Nanobody replacements against a Streptomyces peptidoglycan binding-like domain-containing protein

The target was a peptidoglycan binding-like domain-containing protein from Streptomyces, possibly one domain of it: MTYRSHLAAVLTTVALVGGTLATAGPAQAAPNVPNISKGSGNRAGVLCVQRGVNNWAQRTGQGRPLVEDKLFGSKTEAWVKKFQRASRLSVDGIVGKNTGNSILDNLTNDGTWRSACYGYIPSTRR

The starting binder was a nanobody, numbered sequentially along the chain: QVQLVESGGGSVQAGGSLRLSCAASGSLPSNYNLGWFRQAPGKEREGVAALHTFLGVEYYADSVKGRFTVSLDNAKNTVYLQMNSLKPEDTALYYCAADLRGRSLEEFLRDADYWGQGTQVTVSA

Backbone model:
């Protein structure tokens, strides 16, 4: 088996392949963002959660119920639970990677918001 | 491809004020981090104040909270550091820095991408 790894060096192909172009670029994955919940000090992440929940609520005829104030209080917790229930997630009011994925999905068609929020929201999105 | 130009440094007596400016130019994304670091002789460089240009969240080192204010003029891509109630301990070379990778402020404060040349702030007793 070891000899196969050395046989791959047969091709002295020139470095003309620039084709990958950083699909693994800066927006690849949020690095190790902790869960976001009531009282979180992650103000940017809380803003992003509030925006994503509002976008979902607006799309489903519920208006924009949250003030996007960067403060994860009781109202934000209650609406995260509503969002989780509608998204068939664990209804715990805690934004972990699964809820975070759904938050980012609700920011996808919102201009700069998805890219800006990517580093502040726990997720497995690329 | 990105240039950071600081200005506004100088000498001032304790209790005084200074305002630093940092103009960012070049190929700037729709969101990025801008901020101020400082380094006193013989000390490690430390983050002083920073903001995320799109999300508007701010960071301040504990040693400057209540005295320093960071702000952004989006039209000019210029970040300001208003320094009030200056102390001799604030004497340092102040650097503007940027992160264009859309990372968190926390990540930016650990490892910035782009640096200005620095501007000296000297606070005499």
């Amino acid at each position: 088996m070891t000899y196969r790894s050395h046989l791959a060096a047969v091709l002295t192909t020139v470095a003309l392949v620039g084709g990958t172009l950083a699909t693994a670029g800066p927006a690849q994955a949020a690095p190790n963002v902790p869960n976001i919940s009531k009282g979180s000090g992650n103000r940017a992440g809380v803003l992003c959660v509030q925006r994503g929940v509002n976008n979902w609520a607006q799309r489903t005829g519920q208006g924009r119920p949250l003030v996007e104030d960067k403060l994860f209080g009781s109202k934000t917790e209650a609406w995260v639970k509503k969002f989780q229930r509608a998204s068939r997630l664990s209804v715990d009011g805690i934004v972990g990677k699964n809820t975070g994925n759904s938050i980012l999905d609700n920011l996808t068609n919102d201009g700069t918001w998805r890219s800006a929020c990517y580093g502040y929201i726990p997720s497995t999105r690329r | 491809q990105v240039q950071l130009v600081e200005s506004g440094g100088g000498s001032v007596q304790a209790g005084g004020s200074l305002r630093l400016s940092c103009a960012a130019s070049g190929s700037l994304p729709s969101n990025y981090n801008l901020g101020w670091f400082r380094q006193a002789p013989g000390k490690e460089r430390e983050g002083v104040a920073a903001l995320h240009t799109f999300l508007g969240v701010e960071y301040y080192a504990d040693s400057v909270k209540g005295r320093f204010t960071v702000s952004l003029d989006n039209a000019k891509n210029t970040v300001y550091l208003q320094m009030n109630s200056l102390k001799p301990e604030d004497t340092a070379l102040y650097y503007c820095a940027a992160d264009l990778r859309g990372r968190s402020l926390e990540e930016f404060l650990r490892d910035a991408d782009y640096w200005g040349q620095g501007t000296q702030v000297t606070v005499s007793a």

None of these binders was made or assayed, and all structures and binding outcomes are predictions.

1. Leu55Val/Gly102Ala altered CDR2 and CDR3 of the binder. Leu55 had rested against target Cys48, Trp113, Ala116 and Tyr120, while Gly102 grazed target Gly119. By the model, the mutant was far less likely to bind than the starting design. It could not be placed reliably, perhaps because the shorter, beta-branched valine left a hydrophobic hollow unfilled, although Ala102 may have contributed.

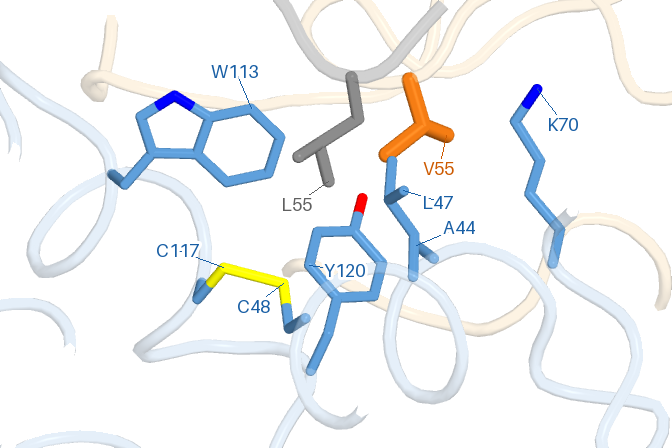
Leu55Val near target Leu47, Cys48, Trp113 and Tyr120, with the old side chain gray, the new one orange and target residues blue. Dashes in these pictures mark polar contacts in a single prediction; the discussion ignores those that don't recur across predictions.

2. In Phe54Ile/Leu105Val, the original CDR2 ring had lain against target Thr112, Trp113 and Ala116, and the backbone of Leu105 in CDR3 had hydrogen-bonded to target Tyr120. The model judged binding much less likely. No dependable complex emerged. Isoleucine may have lacked the breadth of the ring, but the effects of the replacements could not be separated.

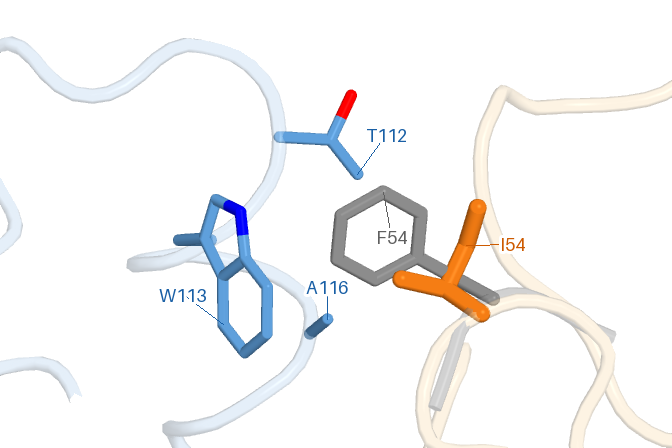
Phe54Ile, overlaid on the earlier pose, with target Thr112, Trp113 and Ala116.

3. His52Asn/Arg103Tyr changed the surroundings of target Tyr120, which His52 in CDR2 had pressed against and Arg103 in CDR3 had brushed. This mutant was more likely to bind, by the model, and became the incumbent. Both new residues met Tyr120 only lightly, and binder Asn31 lost a hydrogen bond to target Ser115. These losses did not explain the gain, though Leu55 now also reached target Leu47.

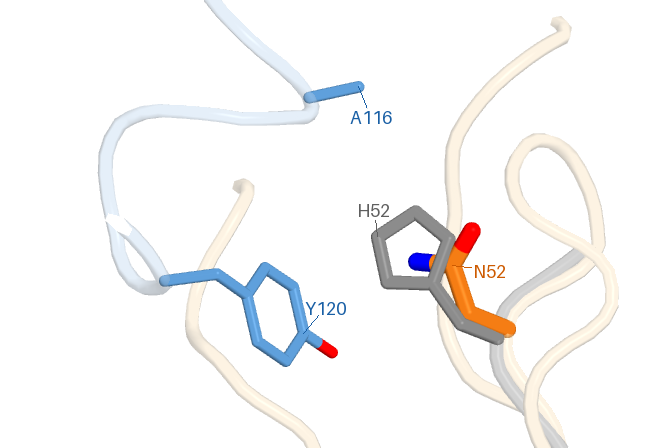
His52Asn beside target Ala116 and Tyr120.

4. Phe54Leu/Leu55Met replaced the neighboring residues that together covered target Leu47, Cys48, Thr112, Trp113, Ala116 and Tyr120. The modelled likelihood of binding fell far below the incumbent's, and the mutant had no trustworthy pose. Both new side chains were hydrophobic, so the patch probably demanded a particular shape as well as nonpolar character.

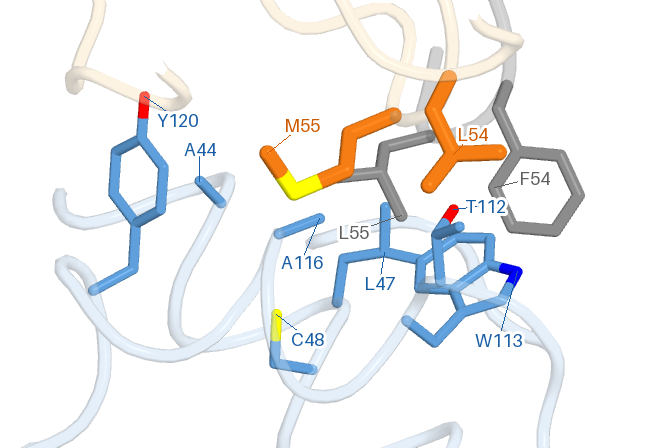
Phe54Leu/Leu55Met among target Leu47, Cys48, Thr112, Trp113, Ala116 and Tyr120.

5. Phe54Ile/Leu105Tyr removed the ring spanning target Thr112, Trp113 and Ala116 and replaced the leucine whose backbone bonded to target Tyr120. The model rated it less likely to bind. In a shifted pose, Ile54 kept Trp113 and Ala116 but missed Thr112, and Tyr105 only skimmed Tyr120. Binder Ser30 also lost its hydrogen bond to Thr112, and Leu55 its contact with target Leu47, suggesting a looser fit across the site.

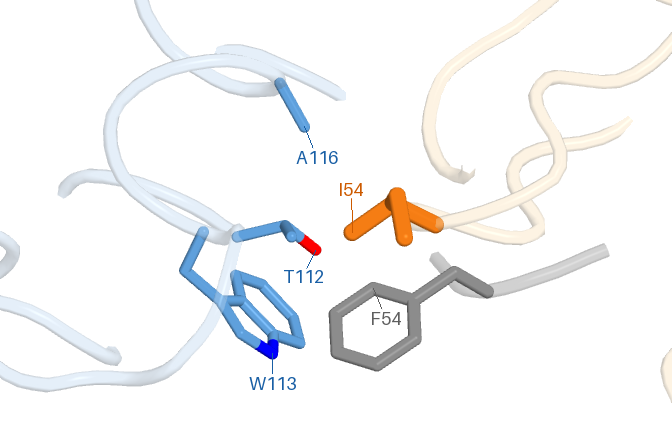
Phe54Ile against target Thr112, Trp113 and Ala116.

6. Asn52Phe/Leu55Ala/Ser104Leu/Leu105Tyr altered binder residues that all touched target Tyr120: Asn52 lightly, Ser104 closely, Leu105 through a backbone hydrogen bond, and Leu55 as part of its hydrophobic hollow. Binding became far less likely in the model, which found no convincing arrangement. Alanine probably vacated the hollow, while the larger side chains may have crowded the tyrosine.

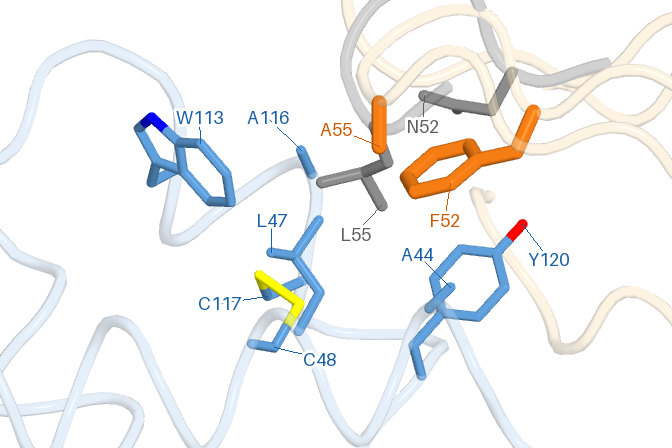
Asn52Phe/Leu55Ala near target Leu47, Cys48, Trp113, Ala116 and Tyr120.

7. Tyr59Leu/Tyr103Arg/Leu105Phe/Glu107Arg restored the original arginine at 103 and added changes in CDR2 and CDR3. Tyr59 and Glu107 had made no lasting contact; Tyr103 had grazed target Tyr120, and the Leu105 backbone had bonded to it. By the model, the mutant was more likely to bind, and it took over as incumbent. The pose shifted, with Arg103 now supplying the backbone hydrogen bond and Phe105 lying against Tyr120. Arg107 brushed target Gln28, Leu59 stayed clear, and Ser30 lost its bond to target Thr112. Pairing an aromatic contact with a hydrogen bond plausibly held Tyr120 better, though no replacement was tested alone.

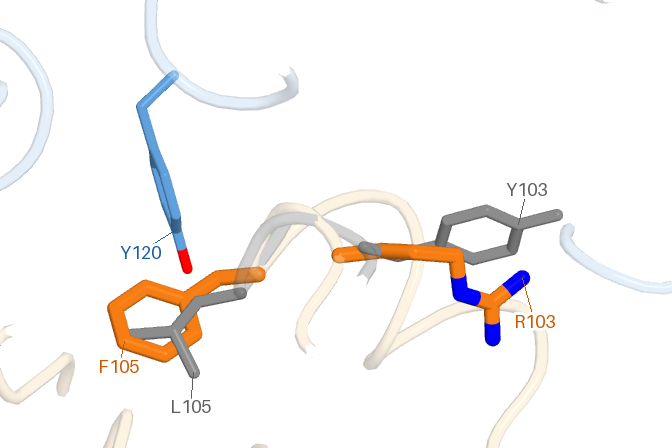
Tyr103Arg/Leu105Phe at target Tyr120, with the old binder overlaid on the new pose.

8. Leu55Phe/Val57Phe enlarged both the leucine seated among target Leu47, Cys48, Trp113, Ala116 and Tyr120 and the valine adjoining target Ala44 and Lys70. The result was far less likely to bind, according to the model. Its position on the target was unresolved, possibly because one or both rigid rings exceeded the available room.

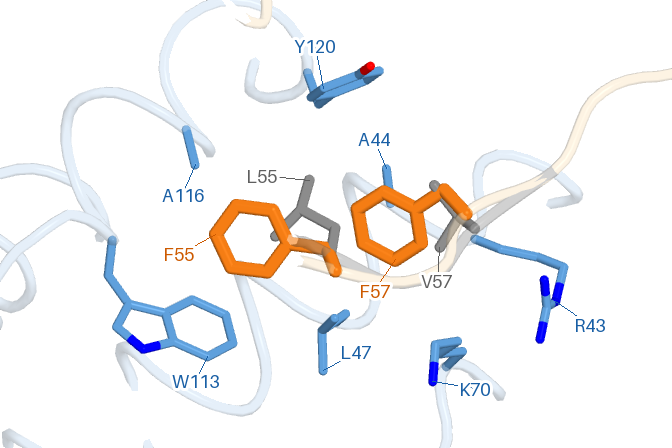
Leu55Phe/Val57Phe, overlaid on the earlier pose, near target Ala44, Leu47, Lys70, Trp113 and Tyr120.

9. Before Phe54Leu/Gly102Trp, binder Phe54 had covered target Thr112, Trp113 and Ala116, and Gly102 had just reached Ala116. The model made this mutant a much less likely binder. It adopted a different pose, in which Leu54 retained only Trp113 and Trp102 found no stable partner. Reduced coverage at 54, added bulk at 102, or both may have dislodged it.

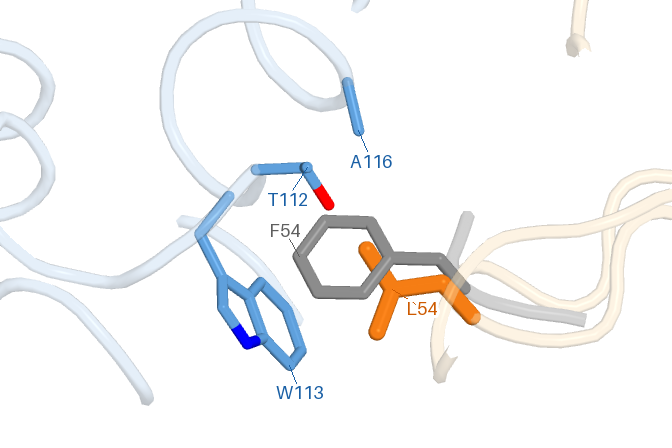
Phe54Leu with target Thr112, Trp113 and Ala116, the old binder overlaid on the new pose.

10. Ser30Phe/Phe54Tyr/Val57Ala/Leu109Val involved all the CDR loops. Ser30 had skimmed target Thr112, Phe54 had occupied its patch beside target Trp113, Val57 had met target Ala44 and Lys70, and Leu109 had no regular contact. Binding was much less likely by the model, and no credible pose was obtained. A poorly accommodated hydroxyl at 54 and lost packing at 57 were both possible causes.

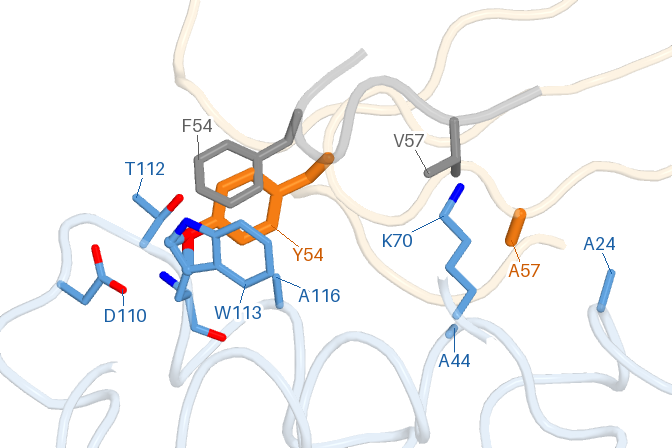
Phe54Tyr/Val57Ala near target Ala44, Lys70, Thr112, Trp113 and Ala116.

11. Leu55Ala/Arg110Pro shortened the leucine in the hollow by target Trp113 and Tyr120, and replaced a CDR3 arginine that had no persistent target contact. Against the incumbent, the modelled chance of binding dropped steeply, and the complex was left undefined. An emptied hollow again offered an explanation, although proline could also have distorted CDR3.

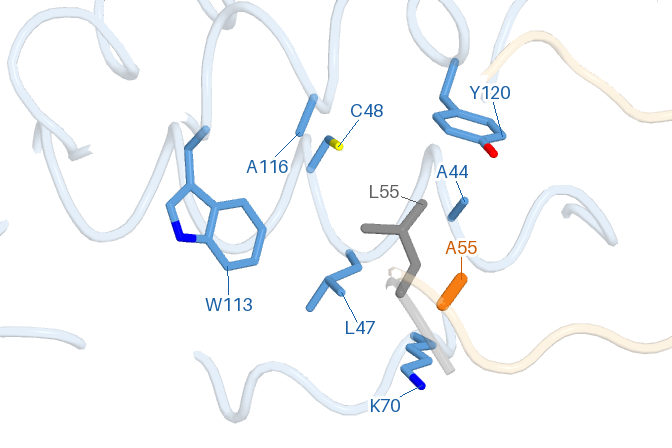
Leu55Ala among target Leu47, Cys48, Trp113, Ala116 and Tyr120.

12. Ser30Gln/Ala112Gln lengthened the CDR1 serine that grazed target Thr112, along with the binder's own Ala112, which had no steady partner. The model found the mutant about as likely to bind as the incumbent, which was retained. Gln30 hydrogen-bonded to Thr112 and Gln112 remained unengaged, but the pose moved and Phe105 lost its packing with target Tyr120. The gain and loss may have cancelled.

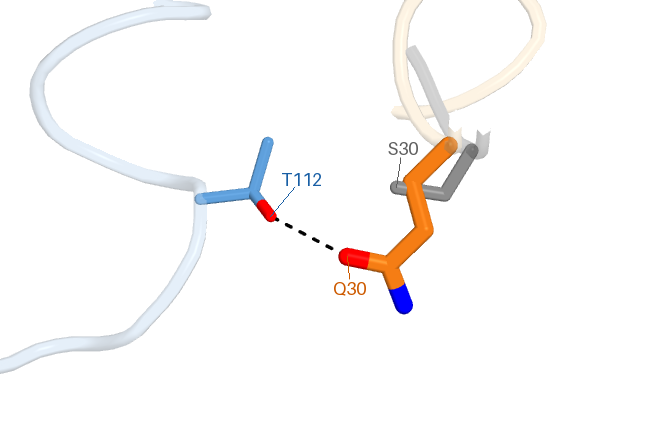
Ser30Gln beside target Thr112.

13. Phe54Arg/Leu55Gly/Ser104Met/Phe105His replaced the CDR2 pair around target Trp113 and Ala116, the serine against target Gly119 and Tyr120, and the CDR3 ring on Tyr120. By the model, it was far less likely to bind, and no reliable placement was found. Arginine brought charge to a largely nonpolar surface and glycine offered no side chain, which probably dismantled the hydrophobic contact.

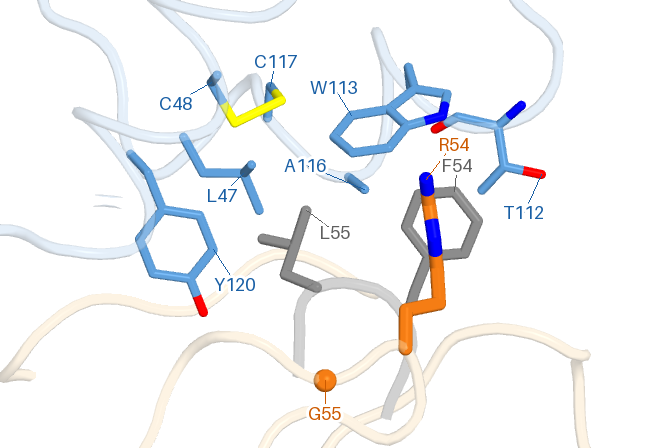
Phe54Arg/Leu55Gly, overlaid on the earlier pose, near target Leu47, Thr112, Trp113, Ala116 and Tyr120.

14. Phe54Tyr/Leu55Arg/Gly56Val/Glu58Leu rewrote much of CDR2. Phe54 and Leu55 had covered the surface around target Trp113, Gly56 had brushed target Lys70, and Glu58 had formed a salt bridge with target Arg43. The model considered binding far less likely and gave no dependable pose. Burying arginine in a hydrophobic hollow would be costly, and leucine could not keep the salt bridge; either may have mattered.

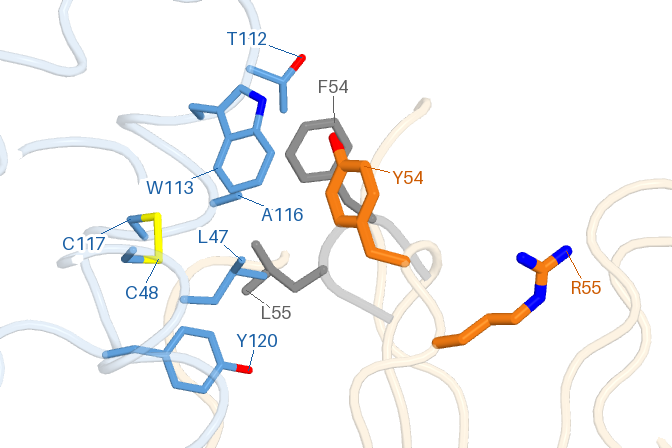
Phe54Tyr/Leu55Arg, overlaid on the earlier pose, near target Leu47, Cys48, Trp113, Ala116 and Tyr120.

15. Asn52His/Phe105Leu returned two positions to their starting residues. Asn52 had lightly touched target Tyr120, and Phe105 had rested on it. The likelihood of binding, as modelled, fell sharply. In a shifted pose, His52 pressed against Tyr120 and the Leu105 backbone bonded to it again. These reasonable-looking contacts did not account for so large a decline.

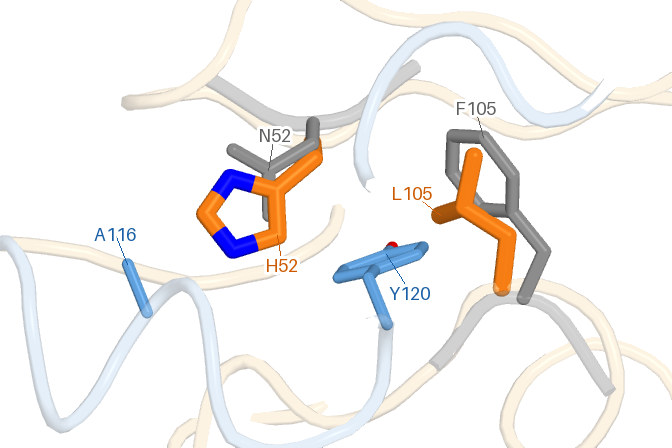
Asn52His/Phe105Leu with target Ala116 and Tyr120.

16. Leu55Val/Gly56Glu/Val57Glu/Leu109Asn changed the leucine in the hydrophobic hollow, the glycine skirting target Lys70, the valine against target Ala44 and Lys70, and a CDR3 leucine without lasting contact. This mutant was much less likely to bind, by the model, and could not be positioned with confidence. Any attraction between the glutamates and nearby basic residues apparently failed to offset lost nonpolar packing.

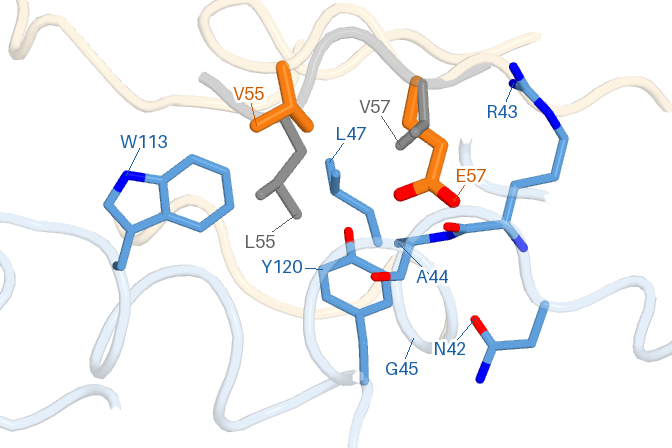
Leu55Val/Val57Glu, overlaid on the earlier pose, near target Arg43, Ala44, Leu47, Trp113 and Tyr120.

17. In Gly56Glu/Phe105Leu/Arg107Glu/Asp111Asn, Gly56 and Arg107 had grazed target Lys70 and Gln28 respectively, Phe105 had lain on target Tyr120, and Asp111 had no regular partner. The model saw essentially no change in the likelihood of binding, so the incumbent stayed. Glu56 still grazed Lys70, while Glu107 and Asn111 stood clear. As the pose shifted, the backbone bond to Tyr120 passed from Arg103 to Leu105, and Ser30 regained its bond to target Thr112. Since leucine at 105 was tolerated here, His52 became the likelier, though unproven, liability in mutant 15.

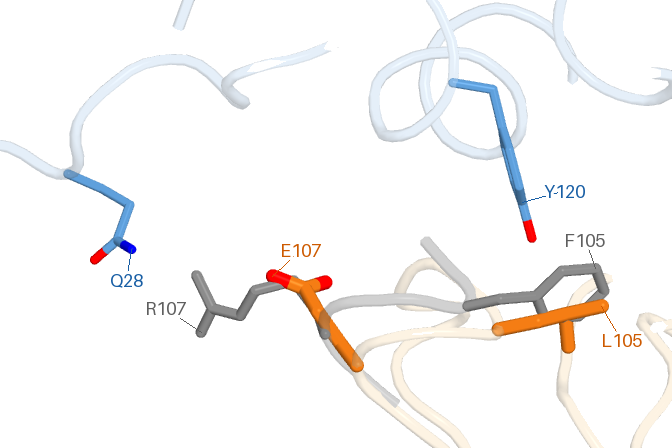
Phe105Leu/Arg107Glu with target Gln28 and Tyr120.

18. Thr53Ala/Asp111Gly trimmed a CDR2 and a CDR3 residue, neither of which had touched the target consistently. By the model, the mutant was more likely to bind, and it replaced the incumbent. Neither new residue made a steady contact, so any benefit was presumably indirect, perhaps through the way the loops settled.

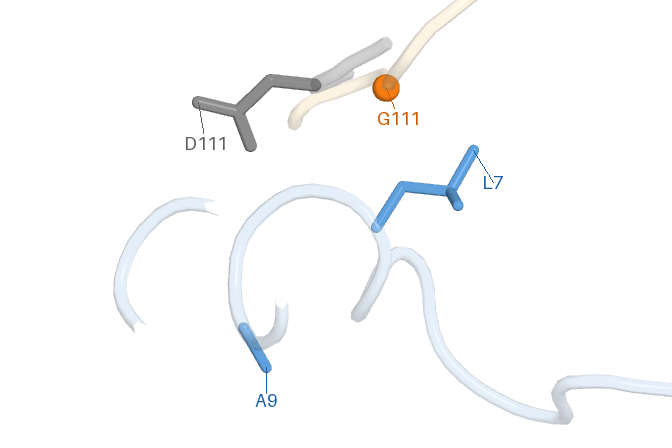
Asp111Gly with target Leu7 and Ala9.

Mutant 18 was the best design overall, with a confidently predicted interface, and was far more likely to bind than the starting nanobody, by the model. It carried His52Asn/Thr53Ala/Tyr59Leu/Leu105Phe/Glu107Arg/Asp111Gly: QVQLVESGGGSVQAGGSLRLSCAASGSLPSNYNLGWFRQAPGKEREGVAALNAFLGVELYADSVKGRFTVSLDNAKNTVYLQMNSLKPEDTALYYCAADLRGRSFERFLRGADYWGQGTQVTVSA

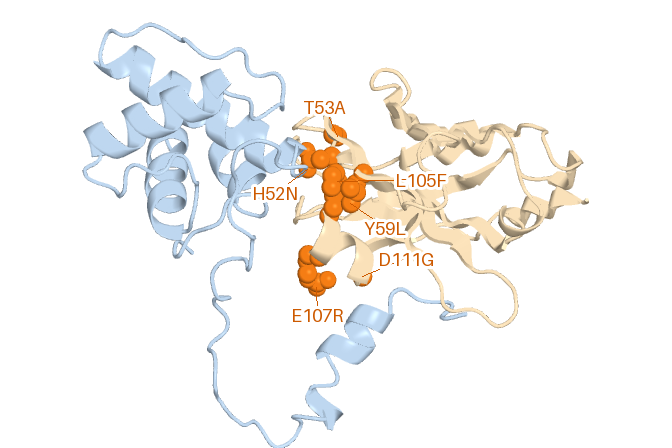
The final complex, with the target pale blue, the binder pale orange and side chains differing from the start as orange spheres.

The predictions favored a binder that fitted the target's hydrophobic helical surface closely, with Phe54 across target Thr112, Trp113 and Ala116, and Leu55 among target Leu47, Cys48, Trp113, Ala116 and Tyr120. Every mutant that altered either was less likely to bind in the model, even with conservative replacements, although each carried more than one change. At the edges, they favored a compact nonpolar Val57 against target Arg43, Ala44 and Lys70, a small polar Ser30 hydrogen-bonding to Thr112, and Asn31 against Ala116.

Target Tyr120 was the other anchor. The favored arrangement combined a backbone hydrogen bond from Arg103, a small Ser104 against target Gly119 and Tyr120, and an aromatic Phe105, though leucine served in one combination. Asparagine appeared preferable to a ring at binder position 52. The changes to avoid, on these predictions, were shrinking, enlarging or charging positions 54, 55 and 57, and probably crowding Tyr120 from position 52, while residues outside the direct contacts offered more room for improvement.